# Tuning a minibinder against a SocA-like Panacea domain protein

Let's begin with the surface that the binder covered. It was mostly a patch of strands displaying phenylalanine and isoleucine side chains, with a lysine, a loop histidine and a short piece of helix close by. It belonged to our target, the antitoxin SocA-like Panacea domain-containing protein from Ligilactobacillus ruminis.

Here is the target sequence: MRIAIQEPIAVANFIIEIANENKKSITNLKLQKIMFFLQGYCLARYGEPIINGNFSKWKYGPVQVSVYDEFKIYASGPIAHLSSKIVKKDNKFEFVCEKLNLADKSIESELTAVVKKIMKKKPWELVDITHNHSSWKNFRSDIMNHEAIDYSYEEIESCYKDNVDLLGLQ

And here is the starting design, a minibinder of 83 residues: MSEDEEEAEEARKILRRKVRKALREIAEEDGIELTESDVLYLANLMVNRLRPGATGRYAGGSIPESVKADLRQLVVLLAEQRR

The two are predicted to dock like this:
Amino acid sequence: MRIAIQEPIAVANFIIEIANENKKSITNLKLQKIMFFLQGYCLARYGEPIINGNFSKWKYGPVQVSVYDEFKIYASGPIAHLSSKIVKKDNKFEFVCEKLNLADKSIESELTAVVKKIMKKKPWELVDITHNHSSWKNFRSDIMNHEAIDYSYEEIESCYKDNVDLLGLQ
Amino acid sequence: MSEDEEEAEEARKILRRKVRKALREIAEEDGIELTESDVLYLANLMVNRLRPGATGRYAGGSIPESVKADLRQLVVLLAEQRR
Repeated sequence: MRIAIQEPIAVANFIIEIANENKKSITNLKLQKIMFFLQGYCLARYGEPIINGNFSKWKYGPVQVSVYDEFKIYASGPIAHLSSKIVKKDNKFEFVCEKLNLADKSIESELTAVVKKIMKKKPWELVDITHNHSSWKNFRSDIMNHEAIDYSYEEIESCYKDNVDLLGLQ
Repeated sequence: MSEDEEEAEEARKILRRKVRKALREIAEEDGIELTESDVLYLANLMVNRLRPGATGRYAGGSIPESVKADLRQLVVLLAEQRR
């Protein structure tokens, strides 16, 4: 196994760091879509997920609920800060962030490149890609009635594979 | 969500608003600039750290001076990270 599964918040923080380093604004909506397609990339490339969590089928596409809940304080606005906790040690606070923990730094560089390419797309372009794919489209009625089951790994992988060109990847 | 969970979430929302106000006041007093994103971020961290019993009590009343002192420390810490 070449890739170890990571906590959803650690992957979210990884993506937000990339956005910040490249001076790009990122919203909760865009974050969710990048996470979804990064999961699809890892399933296709490595046969393994990167994100230890499911994606729900919502009106505006796939959503990782724990990450959505973390960043909903920003509403539709930009996310400027990583998900953090404060700890008090010797009467001083420290900000503690969940970070991506991959043993192989060449994999982290590969994932950084993938995230950068997907991040060039507008949020609504990413939403449209998911809406036009059978993994969302065939469940539209269930989604609108709040009854849809979560995405399967097969669905996430197929949505990615079917749309590599639209995502700006090979 | 149960009625108890809804009450607790409402208390957290009320307290976040009070903490955001306190953060803005502290920043003004100390001459430290905070963005709206900073205020949202720090308020969320502080409220998530508090015990549920304290959250309900502070939502209905005044924020203790000890919490305001902690908030001031956080404001300074955030400003220091920008250097």

Every structure and binding effect described here was computed, and none was measured at the bench.

The binder met the target with its second and fourth helices. Leucines from both lay against target residues I86, F93 and F95, while binder D38 formed a hydrogen bond to target H81 and binder D70 made a salt bridge with target K88. Each variant added a mutation to the best design so far, which I'll call the current lead.

## Y to H at position 41

Binder Y41, on helix 2, rested against target H81, S84 and F95 and hydrogen-bonded to S84. Replacing it with histidine was predicted to be harmless, though no improvement, so the tyrosine stayed.

The smaller ring touched only H81. Apparently the contacts with S84 and F95 could be spared, at least while an aromatic ring remained beside the target's histidine.

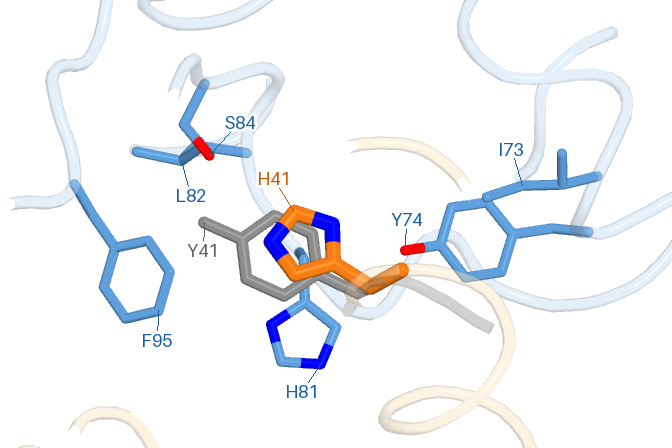
Y to H at position 41, with the old side chain in gray, the new one in orange, and target residues including H81, S84 and F95 in blue. Dashes in these pictures mark polar contacts in a single prediction; the description keeps to bonds found in a majority of the models.

## R to G at position 49

Farther along helix 2, R49 lay across target I86 and F93. Cutting it back to glycine brought a predicted loss, and the variant was dropped.

Glycine had no lasting contact with the target. Elsewhere, binder Y41 lost target F95, while binder L77 picked up target E94. The arginine's long hydrocarbon stem had probably been covering nonpolar surface, and glycine may also have loosened the helix.

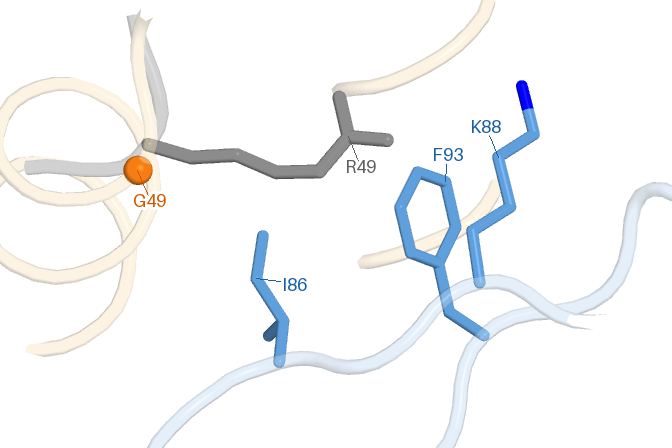
R to G at position 49, shown with target I86, K88 and F93.

## R to S at position 82

Now to the end of helix 4, where R82 only grazed target H81. Serine here was predicted to diminish binding sharply, and the arginine was retained.

The serine made no steady contact with the target, but losing so faint a touch does not explain so large an effect.

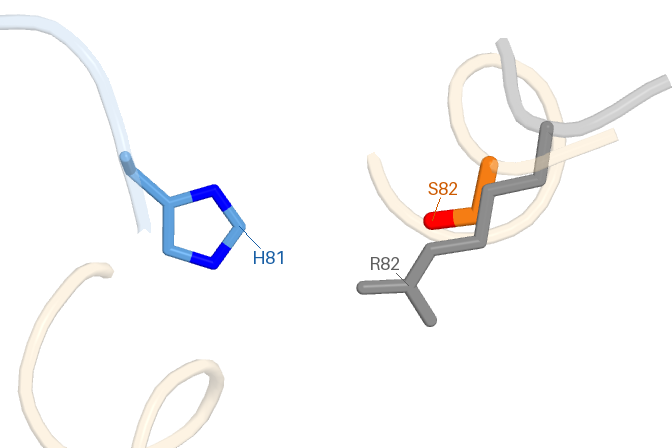
R to S at position 82, shown with target H81.

## Q to R at position 73

Also on helix 4, Q73 leaned on target F93 and hydrogen-bonded to the backbone of N91 and F93. Its mutation to arginine was predicted to be very harmful and was not kept.

R73 still touched F93, but the hydrogen bonds were gone and its positive charge sat near that of target K88. Binder R49 also lost its contact with F93. Repulsion between the like charges was a likely contributor.

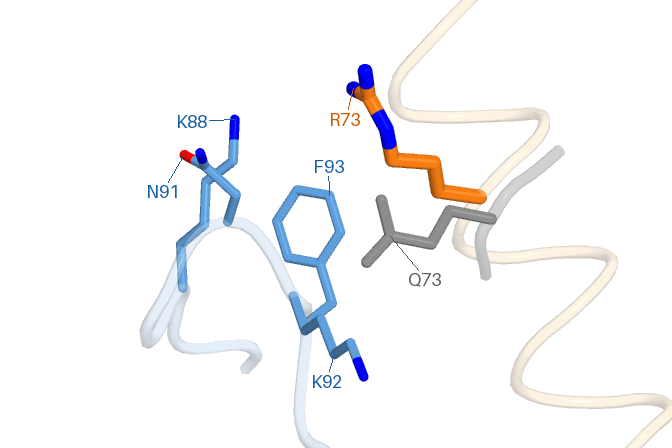
Q to R at position 73, alongside target K88, N91, K92 and F93.

## T to V at position 55

T55 sat on helix 3, with no sustained contact with the target. Valine, similar in shape but with a methyl in place of the hydroxyl, left predicted binding about where it was.

The valine did not engage the target either, which probably explains the indifference. The starting design remained the current lead.

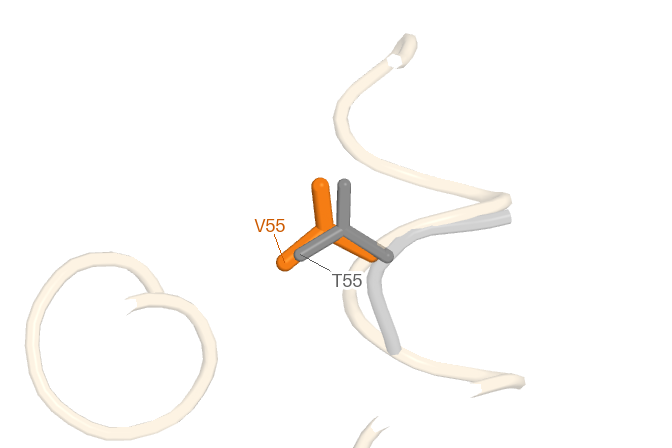
T to V at position 55, with no target residue near enough to be drawn.

## R to Y at position 49

Back on helix 2, the arginine lying over target I86 and F93 was exchanged for tyrosine. This was predicted to boost binding, and the variant became the current lead.

Y49 touched the same partners. Elsewhere, binder S37 gained target Y74 and binder L40 gained target I73, while binder L78 lost target F95. Set this beside the glycine result: the site seemed to reward nonpolar cover, and a rigid aromatic ring may have supplied it better than a flexible, charged chain.

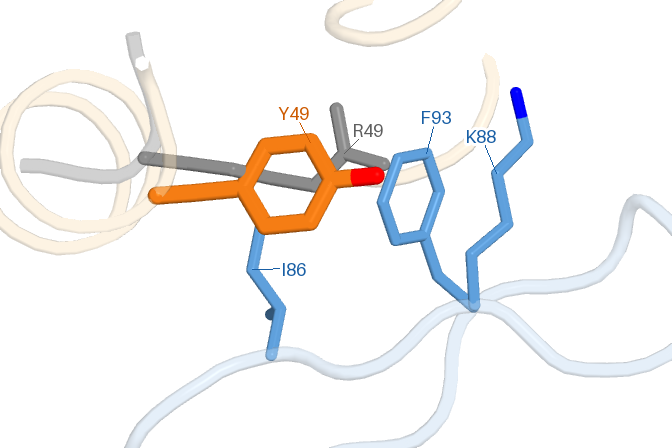
R to Y at position 49, shown with target I86, K88 and F93.

## L to F at position 77

L77, on helix 4, nestled against the rings of target F93 and F95. What happened when it became a phenylalanine itself? The result was a predicted loss, so leucine stayed.

F77 kept F95 but lost F93. Binder Q81 came away from F95, and the newly gained contacts of binder S37 and L40 disappeared. The bulkier ring may have fitted poorly and shifted the way the binder sat.

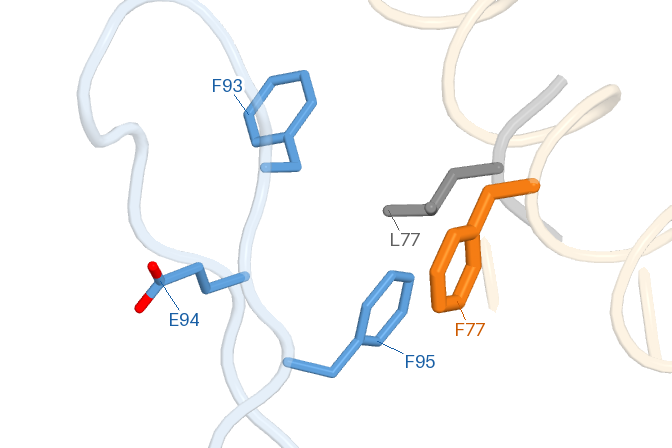
L to F at position 77, next to target F93, E94 and F95.

## Q to D at position 73

In the current lead, Q73 touched target F93 and hydrogen-bonded to its backbone. Aspartate, shorter and negatively charged, was predicted to be neither helpful nor harmful, and was not adopted.

D73 stayed against F93 without the hydrogen bond, and binder L78 regained target F95. That bond therefore looked dispensable, which suggests that arginine's trouble had come from its charge or its size.

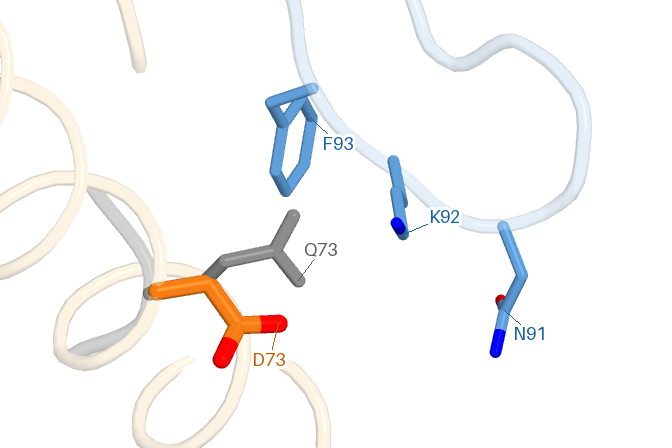
Q to D at position 73, alongside target N91, K92 and F93.

## L to F at position 45

L45, on helix 2, sat in the middle of the interface, touching target S84, K85, I86 and F95. Enlarging it to phenylalanine produced a large predicted loss, and the current lead stood.

The modelling could not place this variant reliably, so I have no new contacts to describe. One reasonable guess is that leucine already filled the space and left no room for a ring.

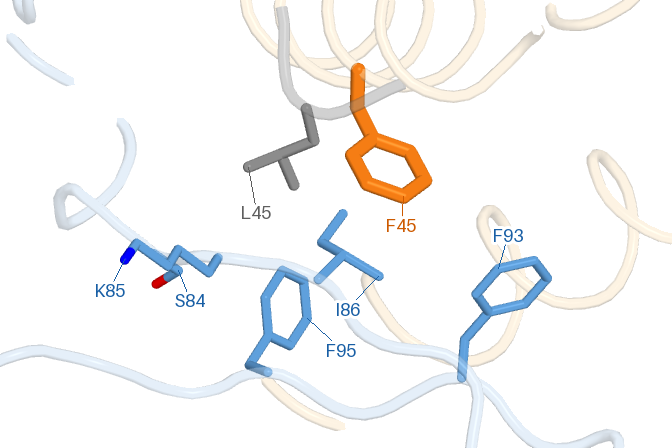
L to F at position 45, shown with target S84, K85, I86, F93 and F95.

## Y to Q at position 41

At this stage, binder Y41 lay against target H81 and S84, with its hydrogen bond to S84 intact. Glutamine in its place was predicted to diminish binding greatly, and the variant was set aside.

Q41 touched H81 and even hydrogen-bonded to it, but lost S84. Binder S37 and L40 let go of target Y74 and I73, respectively, and binder L78 traded target H81 for F95. Recall that histidine had also lost S84 without penalty, although in the starting design. The likelier problem was thus the missing aromatic ring, which a new hydrogen bond did not make up for.

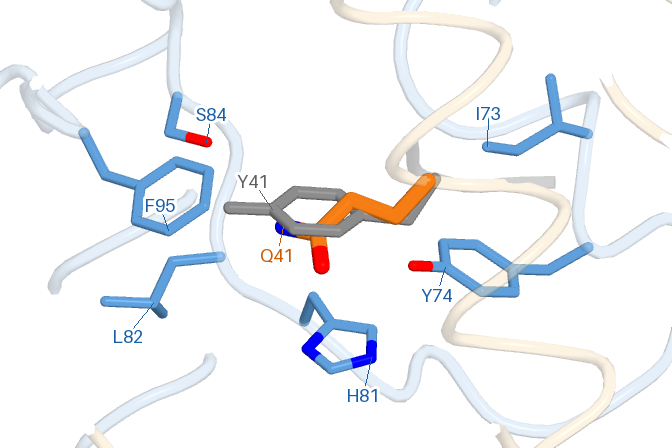
Y to Q at position 41, with target residues including I73, Y74, H81 and S84.

## Y to W at position 41

That same tyrosine, with its contacts to target H81 and S84, was next changed to tryptophan. The mutation gave a predicted gain, and the current lead now carried both W41 and Y49.

W41 spanned target H81, S84 and F95 and hydrogen-bonded to the backbone of target L82. Binder L78 switched from H81 to F95, and binder N44 lost target I73. The L78 switch had also occurred with glutamine, so it was unlikely to be the explanation. More plausibly, the indole offered a broader aromatic face together with a well-placed hydrogen-bond donor.

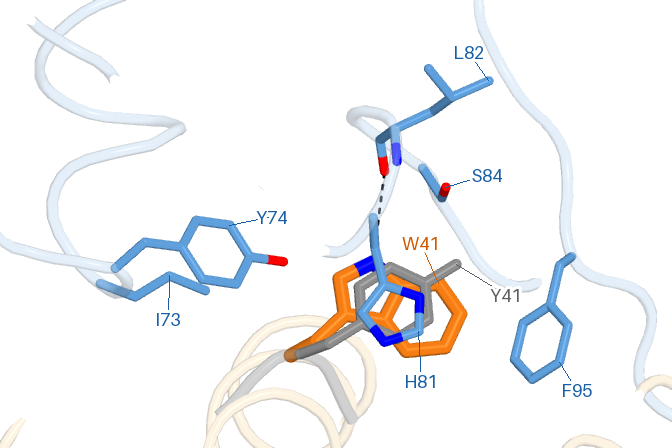
Y to W at position 41, with target residues including H81, L82, S84 and F95.

## V to R at position 76

V76 belonged to helix 4 but, unlike its neighbour L77, had no regular partner on the target. Arginine here was predicted to be harmless; with nothing gained, valine was kept.

R76 found no steady partner either. Compare position 73, about a helical turn away: the cost of a positive charge seemed to depend on whether it was brought up against the target.

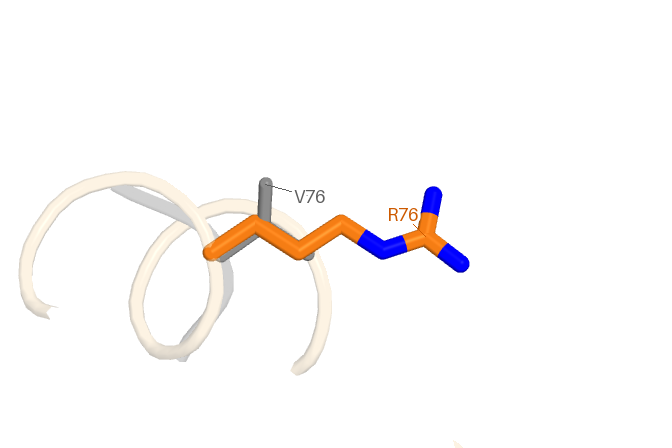
V to R at position 76, with no target residue close enough to appear.

## L to Y at position 77

Binder L77, still resting on target F93 and F95, was then replaced by tyrosine. This mutation was predicted to be harmful and was not carried forward.

Y77 kept both phenylalanines and added target E94, so the contacts alone do not account for the loss. Since both rings tried here fared worse than leucine, the site probably suited a smaller, branched side chain. Notice that touching more of the target did not guarantee a better design.

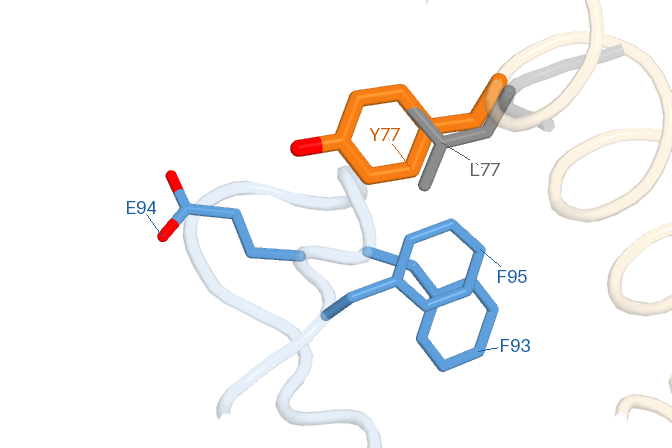
L to Y at position 77, next to target F93, E94 and F95.

## Q to E at position 73

Binder Q73 still lay on target F93 and hydrogen-bonded to its backbone. Glutamate, nearly the same shape but negatively charged, made no appreciable difference to predicted binding, and glutamine stayed.

E73 preserved both interactions in the model. Neutral and acidic residues therefore seemed about equally acceptable here, consistent with the idea that arginine had been repelled by target K88, although the opposite charge earned no reward.

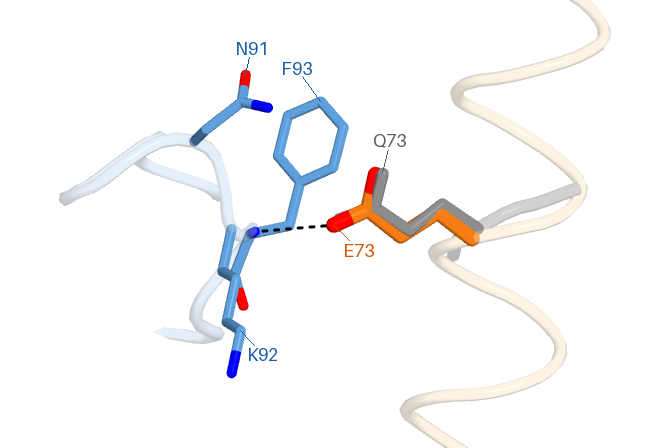
Q to E at position 73, alongside target N91, K92 and F93.

## Y to W at position 49

Binder Y49 covered target I86 and F93. Expanding it to tryptophan brought neither a predicted gain nor a predicted loss, leaving the current lead unchanged.

W49 held those contacts and also reached target K88. Tyrosine had presumably covered the useful nonpolar surface already, leaving little for a larger ring to add.

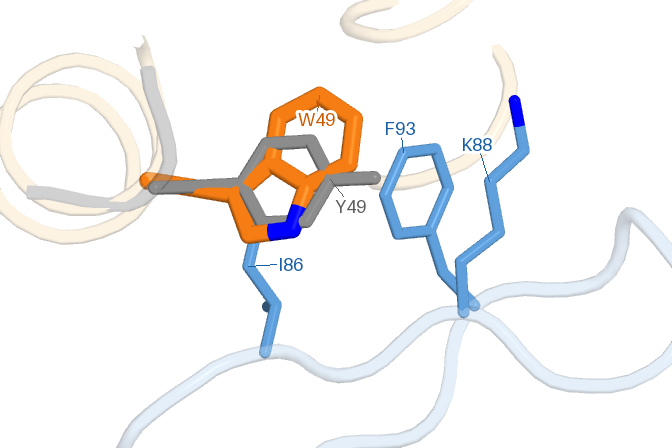
Y to W at position 49, shown with target I86, K88 and F93.

## The final design: Y to W at position 41 and R to Y at position 49

The best design overall carried these two mutations, both on helix 2. Together they gave a large predicted gain over the start, and the interface was modelled with confidence.

Here is its sequence: MSEDEEEAEEARKILRRKVRKALREIAEEDGIELTESDVLWLANLMVNYLRPGATGRYAGGSIPESVKADLRQLVVLLAEQRR

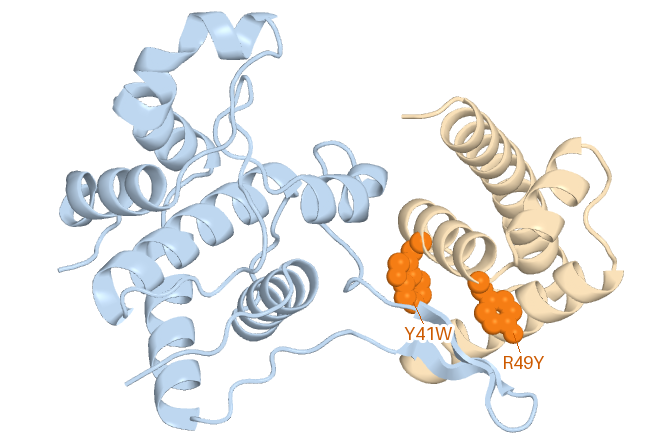
The whole final complex, with the target in pale blue, the binder in pale orange, and the changed side chains, W41 and Y49, as orange spheres.

## What this target wanted from a binder

So what should you take home? The predictions favored a closely fitted nonpolar face over target I86, F93 and F95, built around binder L42, L45, L74, L77 and L78. Of these, only positions 45 and 77 were varied, and both preferred leucine to the aromatic replacements tried.

Rings were favored at positions 41 and 49. Tryptophan did best at 41, lying across target H81, S84 and F95 and bonding to the L82 backbone. At 49, tyrosine and tryptophan served about equally over target I86 and F93. Position 73 accepted glutamine, aspartate or glutamate. The polar links from binder D38 to target H81 and from binder D70 to target K88 were present at both start and finish, but were never tested by mutation.

As for what to avoid, the predictions argued against glycine at 49 and rings at 77. They argued most strongly against phenylalanine at 45, giving up the ring at 41 for glutamine, placing arginine at 73 near target K88 and, for reasons the contacts left unclear, trading binder R82 for serine.